Designing a minibinder against RecX

The target is the regulatory protein RecX from Bacteroidota, or possibly one domain of it. Its binding site is mostly helical, a surface rich in lysine and arginine and interspersed with aromatic and other nonpolar side chains.

Target sequence: MTNQKLFNEIFSKAANYCSKSEKCNFDIFQYLKKQDYDQEIIEAVVEKLNSENYINESRYSAAFVNDKFQFSGWGKIKIAYMLGQKQIPSSIINSSLNLIDQQEYEDQLHKILKAKIKNIKTDDKSILKEKLLRFASSRGFEIENIYKIFDILGI

Starting binder, 80 residues: MKKKLDKKIERLIEDFLDFIEFVLEALLNVLELILKLKKNKKKKGKSKKLSKEDIDEIREQANNEFNFAAEQFEKILESQ

Co-folded model of the target and the binder:
Amino acid sequence: MTNQKLFNEIFSKAANYCSKSEKCNFDIFQYLKKQDYDQEIIEAVVEKLNSENYINESRYSAAFVNDKFQFSGWGKIKIAYMLGQKQIPSSIINSSLNLIDQQEYEDQLHKILKAKIKNIKTDDKSILKEKLLRFASSRGFEIENIYKIFDILGI
Amino acid sequence: MKKKLDKKIERLIEDFLDFIEFVLEALLNVLELILKLKKNKKKKGKSKKLSKEDIDEIREQANNEFNFAAEQFEKILESQ
Repeated sequence: MTNQKLFNEIFSKAANYCSKSEKCNFDIFQYLKKQDYDQEIIEAVVEKLNSENYINESRYSAAFVNDKFQFSGWGKIKIAYMLGQKQIPSSIINSSLNLIDQQEYEDQLHKILKAKIKNIKTDDKSILKEKLLRFASSRGFEIENIYKIFDILGI
Repeated sequence: MKKKLDKKIERLIEDFLDFIEFVLEALLNVLELILKLKKNKKKKGKSKKLSKEDIDEIREQANNEFNFAAEQFEKILESQ
């Protein structure tokens, strides 16, 4: 099999994989690496997938941020962490996170904490704040934003 | 002396229970992925069996979820 025929076969397989759901460079690299393809060929395939817009890491990052913030209730720390595990460049991650309106971000955190308060059975405000801090931190919200919402809630 | 020891033990139990809450959140996120992947298989009229790629995705997300949870819990304990 010629190198061009092999490349075309690998590219077609990877492009089909991209058609199933949004992919980033790391996803395709892992997909092809686990099939024991050579790194040079994988890099060439990924480059072509980008040039033909099958992959676009800014598009991937923006969609990921919107999905996890809007529907999973994640804070920016967790979203950035997960995108970092996908080796998305920090500049792209930061640009995507900056698309979240700060007031909307605070409103979501406020909503999440109000809902959590209903499930915490304590009369002690110190214990309540500690449990809320741990909960919001587990969702990846920043300590300064959490304390800002505490002030708004009067706790 | 006994009262202080009992109080210290209660704090350790509370910290452990709070850590379990971090773990449960991570497990729920992994479960949501599993359900999403199974729903996609049924939608295409195929077997409900998860592919090797699906299993790899679940494993990757589980690792990232648990590592994140552990790191965030550690930061909270260090701030006390």

The binder presents two helices. The first sets acidic side chains against target Lys131, Arg134 and Arg139, while the second runs from target Tyr17 and Lys34 across Trp74, Lys78, Tyr81 and Met82. All structures and binding effects described here are computed, and none has been measured. Each variant is made from the best design so far, called the template, and compared with it.

1. Say we put E14S, E65L and F68L into the binder: gain, loss or no real change in binding? A large predicted loss. In the template, binder Glu65 forms a salt bridge with target Lys78 and lies against Trp74 and Met82. Binder Phe68 nestles among target Ile77, Lys78, Tyr81 and Gly140, whereas binder Glu14 only grazes target Arg134. The variant cannot be placed reliably, and no single change can be blamed.

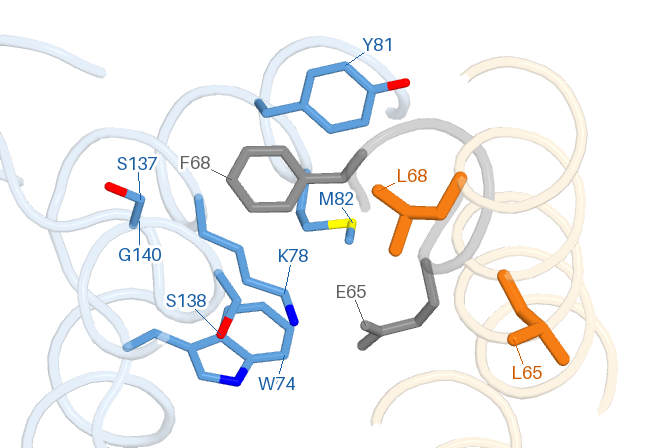
F68L and E65L, laid onto the template's pose near target Trp74, Lys78, Tyr81 and Met82, with old side chains gray, new ones orange and target residues blue. The close-ups each come from a single predicted structure, whose polar contacts are dashed; a bond that most other predictions lack is treated as absent in the text.

2. Does E65W alone make the binder bind better? No, it is predicted to bind far worse, again without a dependable pose. Tryptophan is bulky and cannot replace glutamate's charge pairing with target Lys78, so lost attraction, crowding or both may be responsible.

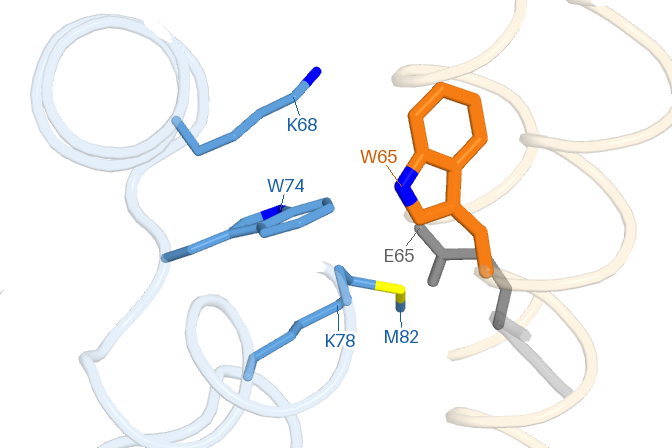
E65W beside target Lys68, Trp74, Lys78 and Met82.

3. Would swapping the template for the F22I, E60D and E65P variant improve our binder? No, the prediction is a severe setback. Binder Phe22 originally rests on target Arg134 and Ser138, and binder Glu60 sits near the like charge of target Asp27. The new contacts are too uncertain to describe. Proline removes the charge at binder position 65 and tends to disrupt helices, making it a plausible but unproven culprit.

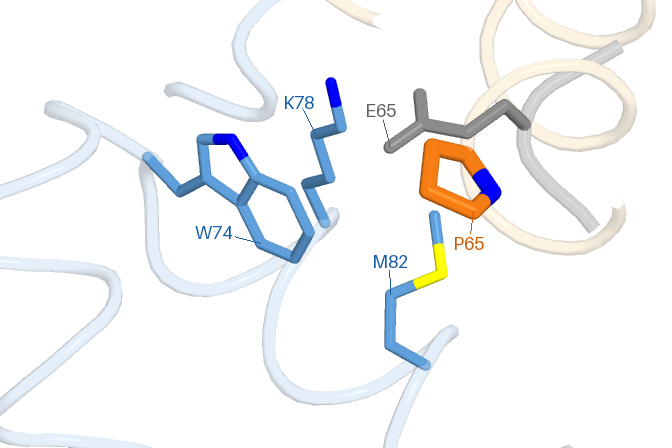
E65P with target Trp74, Lys78 and Met82.

4. After F22H, F68Y and Q72D, does the binder hold the target more or less avidly? Apparently neither: predicted binding is level, and the template stays. Binder His22 hydrogen-bonds to the backbone of target Ser138, while binder Asp72 loses glutamine's bond to the backbone of target Ser137. Binder Tyr68 keeps a ring against target Lys78 and Tyr81. Gains and losses may cancel.

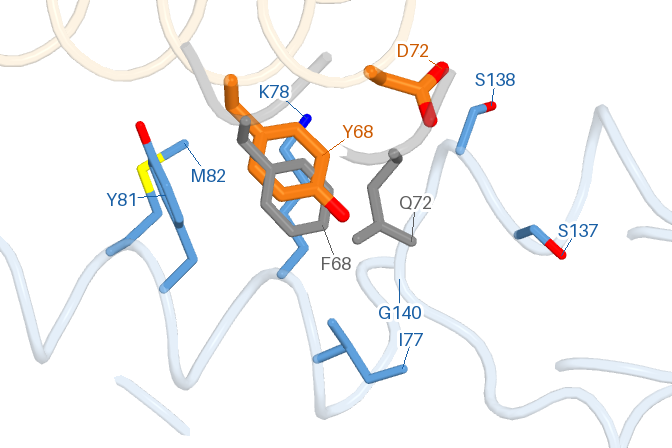
F68Y and Q72D among target Lys78, Tyr81, Met82, Ser137 and Ser138.

5. Does E32L make the association less stable? No, the modelled association becomes more stable, and this variant becomes the template. Neither side chain at binder position 32 has a lasting contact with the target, and contacts with target Ser137 and Gly140 disappear elsewhere, so the interface does not explain the gain. Leucine might steady the binder's own fold.

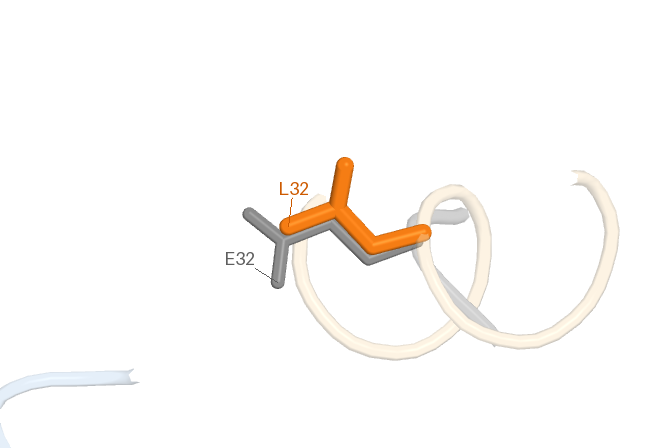
E32L, with no target residue near enough to be drawn.

6. Suppose we introduce D15R, F22M and E65D: gain, loss or little difference? A predicted loss. Binder Arg15 turns a salt bridge with target Arg134 into a meeting of positive charges, while binder Met22 still touches target Ser138. The shorter binder Asp65 keeps the bridge to target Lys78 but no longer lies against Trp74. Either repulsion or reduced packing could outweigh the new polar contacts with target Asp67 and Lys68.

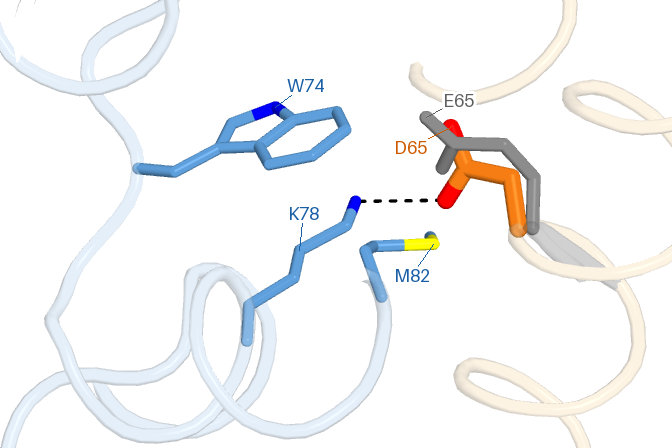
E65D near target Trp74, Lys78 and Met82.

7. Does F68W make the binder bind better? Yes, predicted binding goes up, and the change is kept. In the current template, binder Phe68 leans on target Lys78 and Tyr81. Tryptophan retains both, reaches target Ile77, Ser138 and Gly140, and hydrogen-bonds to the Ser138 backbone. Its larger ring probably fills this hollow more fully, while supplying an NH group that phenylalanine lacks.

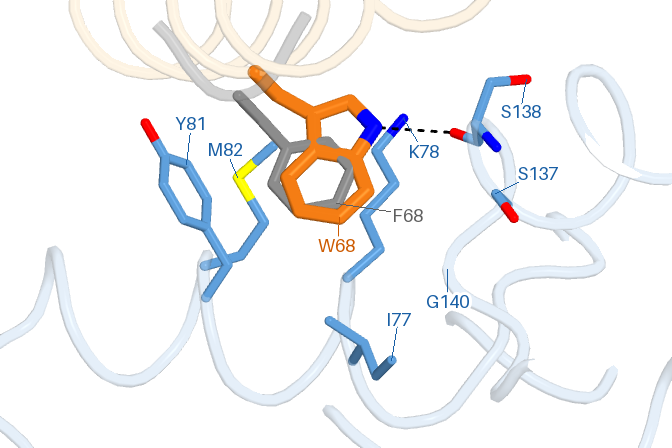
F68W among target Ile77, Lys78, Tyr81, Ser138 and Gly140.

8. Would trading the template for the N29D, E71L and S79A variant be an improvement? No, it is computed to be a lateral move and is set aside. Binder Asp29 stays against target Trp74, adding a hydrogen bond to it and a salt bridge to Lys78. Binder Leu71 still touches target Tyr81 but gives up glutamate's hydrogen bond, perhaps offsetting those additions. Binder position 79 has no steady partner either way.

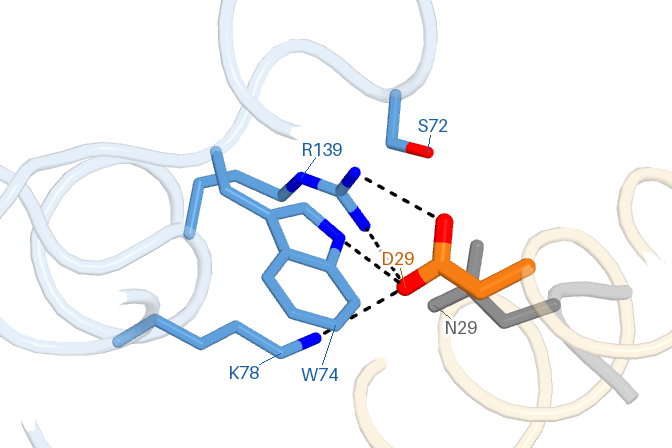
N29D with target Ser72, Trp74, Lys78 and Arg139.

9. After D18S, K36Q and E60F, is the target bound more or less avidly? More avidly, the prediction suggests, and all three changes enter the template. Binder Glu60 pairs with target Lys86 but sits near the negative Asp27; phenylalanine instead lies against target Phe26, Gln85 and Lys86, and binder Glu57 takes over both charge interactions. Binder Ser18 replaces a salt bridge to target Arg134 with a hydrogen bond, and binder Gln36 drops a faint contact with target Asp67. The new packing is an appealing explanation, though no variant isolates it.

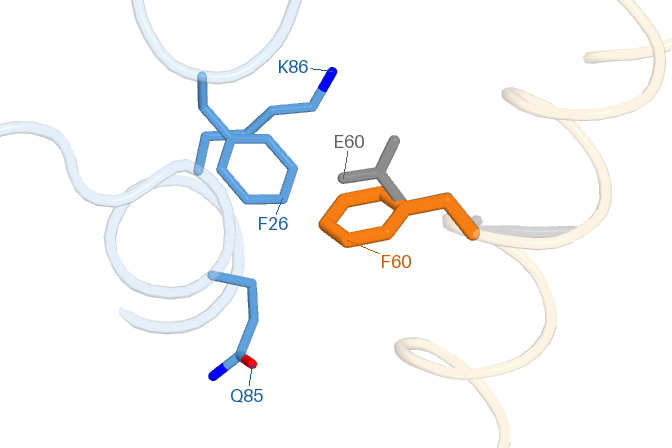
E60F beside target Phe26, Gln85 and Lys86.

10. Does F22T make the association less stable? Yes, the modelled association weakens. Binder Phe22 rests against target Ser138, which threonine hardly reaches, and binder Glu57 loses its bridge to target Lys86. A small, beta-branched side chain probably covers this surface poorly and may also suit the helix less well.

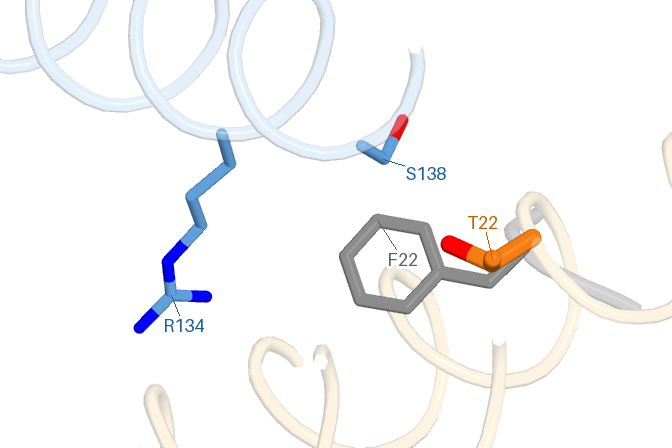
F22T near target Arg134 and Ser138.

11. Say we make E25D, K52E and N64S together: gain, loss or no real change? No real change is predicted, so the template stands. Binder Glu52 converts a like-charge approach to target Lys34 into a salt bridge. Binder Asp25 keeps the bridge to target Arg139 but loses packing there, and binder Ser64 holds target Met82 while letting go of Gln85. These effects could cancel, or each could be small.

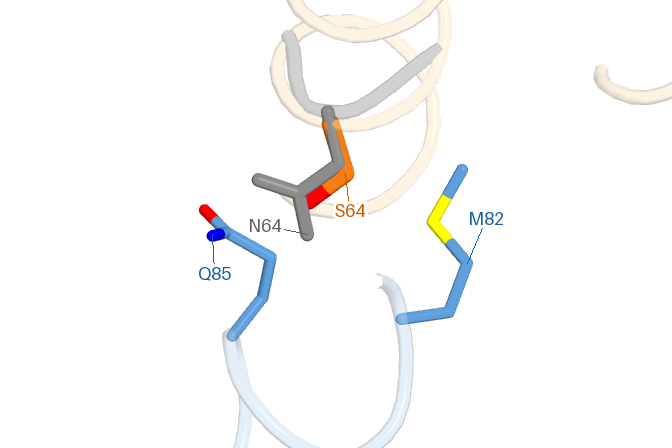
N64S with target Met82 and Gln85.

12. Do E10K, N29D and N64S improve binding? No, computed binding stays about the same, and none is kept. Binder position 10 has no lasting target contact before or after, and binder Ser64 again releases target Gln85. Binder Asp29 adds a hydrogen bond to target Trp74 and bridges to Lys78 and Arg139. Such pairs may earn little because charged groups must shed water to form them.

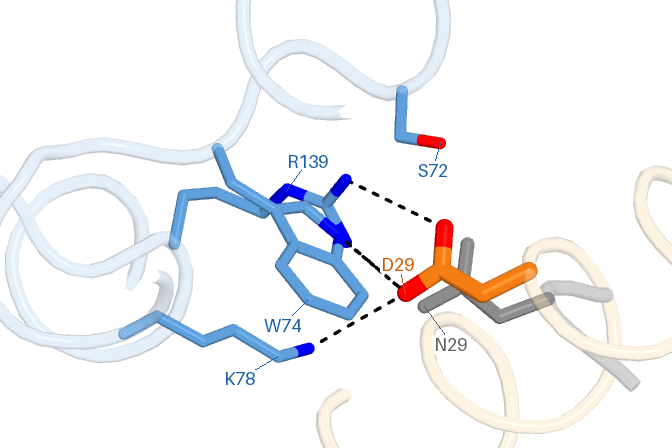
N29D among target Ser72, Trp74, Lys78 and Arg139.

13. Would E25D on its own improve on the template? No, it is a sideways step in the prediction and is not adopted. Binder Asp25 loses glutamate's packing against target Arg139 while preserving the salt bridge, which suggests that the extra length is dispensable.

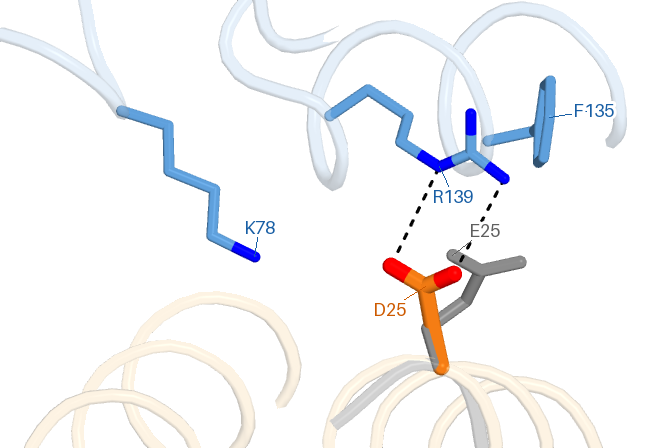
E25D near target Lys78, Phe135 and Arg139.

14. With R11Y, D56Y and N64Y, does the binder grip more or less avidly? Far less avidly, by prediction. Binder Tyr11 loses arginine's salt bridge to target Glu130, and binder Tyr56 exchanges a bridge to target Lys34 for contact with Gln30. Binder Tyr64 still meets target Met82 and Gln85, but contacts with target Trp74 and Lys86 vanish elsewhere. Both lost charge pairs and added bulk may contribute.

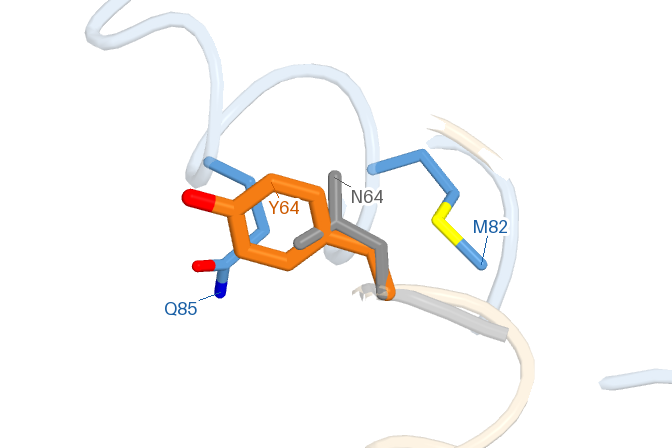
N64Y beside target Met82 and Gln85.

15. Do R11Q, N67K and E71L destabilize the complex? No, expected stability is about the same, and the template remains. Binder Gln11 merely brushes target Glu130 and Arg134, shedding an attraction and a repulsion together. Binder position 67 still skims target Tyr81, and binder Leu71 touches that ring without the former hydrogen bond. The bridge to target Glu130 thus seems inessential, and unlikely by itself to explain the previous variant's loss.

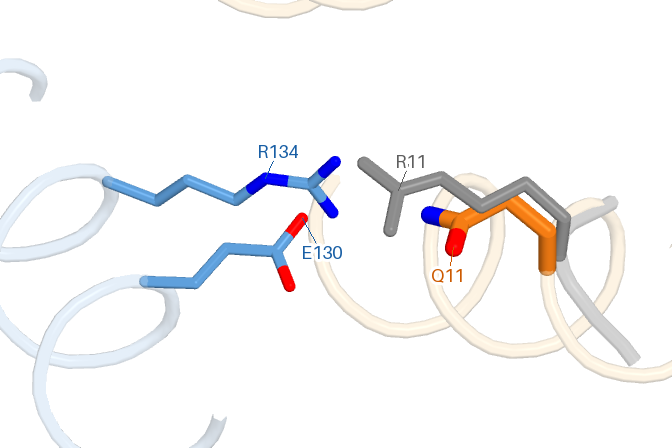
R11Q with target Glu130 and Arg134.

16. Suppose the change is L17V: gain, loss or neither? Neither, as computed, and leucine stays. Neither side chain at binder position 17 steadily touches the target, and the binder apparently tolerates the smaller one.

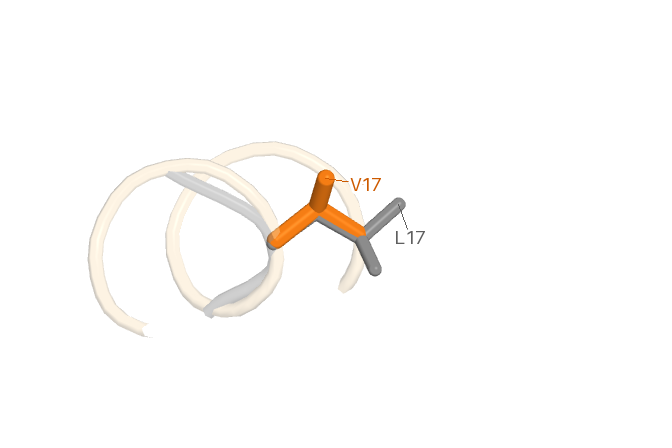
L17V, with no target residue close enough to appear.

17. Does K52E alone make the binder bind better? No, predicted binding holds level, and the change is left out. Glutamate replaces an encounter between two lysines with a salt bridge to target Lys34. That sounds favorable, but flexible charges screened by water may have little effect either way.

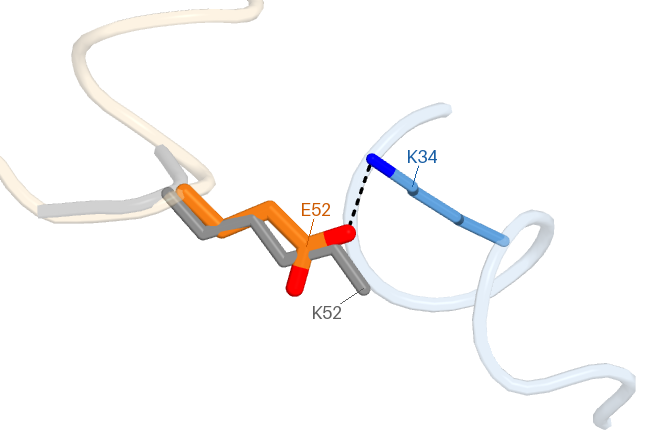
K52E beside target Lys34.

18. Would replacing the template with the S18K, E25L and I76N variant help? No, it is a large predicted setback. Binder Lys18 pairs with target Glu130 but presses against the positive Arg134, to which serine was hydrogen-bonded. Binder Leu25 touches target Ser138 and Arg139 without a salt bridge, and binder Asn76 loses most of isoleucine's contact with target Arg134. The binder shifts, and its Arg11 and Glu14 lose their bridges to target Glu130 and Lys131. Any of the three changes could contribute.

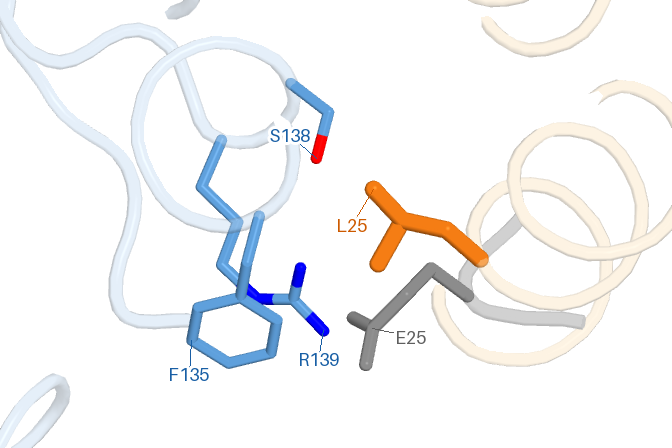
E25L near target Phe135, Ser138 and Arg139.

19. After N64S alone, is binding more or less avid? Apparently neither: modelled binding looks unchanged, and the template is retained. Binder Ser64 keeps contact with target Met82 and loses Gln85. Elsewhere, binder Trp68 gains contact with target Met82, and binder Glu57 leaves target Asp27 and Lys86. Asparagine's extra reach appears unnecessary.

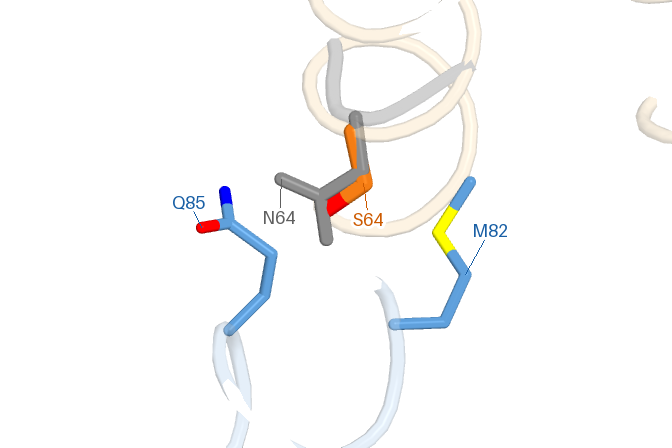
N64S alongside target Met82 and Gln85.

The best design overall is variant 9, which carries D18S, E32L, K36Q, E60F and F68W. It is predicted to bind far better than the starting binder, and its interface is modelled with confidence.

Final sequence: MKKKLDKKIERLIEDFLSFIEFVLEALLNVLLLILQLKKNKKKKGKSKKLSKEDIDEIRFQANNEFNWAAEQFEKILESQ

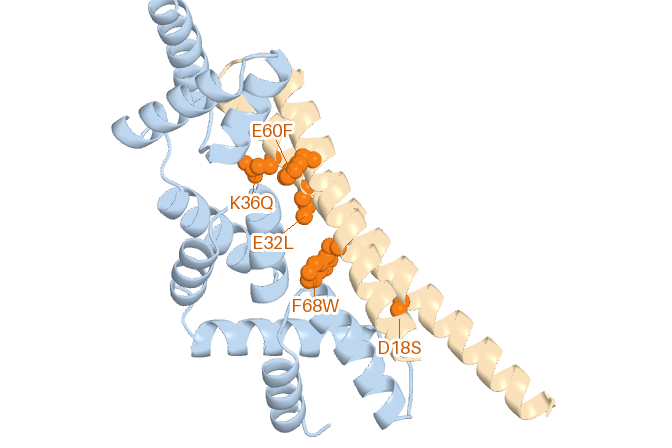
The whole final complex, with the target pale blue, the binder pale orange and the side chains that differ from the start as orange spheres.

What, then, does this target want? On the binder's second helix, the predictions favor tryptophan at position 68, lying among target Ile77, Lys78 and Tyr81 and bonding to the Ser138 backbone. They favor glutamate at binder position 65, pairing with target Lys78 while reaching Trp74 and Met82; every variant that replaces it fares worse, though only E65W is tested alone. Binder Phe60, against target Phe26, Gln85 and Lys86, is favored in company with binder Ser18 and Gln36.

On the first helix, the predictions favor a sizable side chain at binder position 22 over target Ser138, with phenylalanine preferred to threonine and histidine tolerated in one combination. Either acidic residue serves at binder position 25, opposite target Arg139, and binder Leu32 helps for reasons the contacts do not reveal.

The predictions argue against combinations that bring more positive charge toward target Arg134, or that put tyrosines at binder positions 11, 56 and 64 together. Extra salt bridges from binder positions 29 and 52 bring no evident benefit. On the whole, they favor well-fitted aromatic side chains on the target's nonpolar patches, with the central acidic contacts left in place.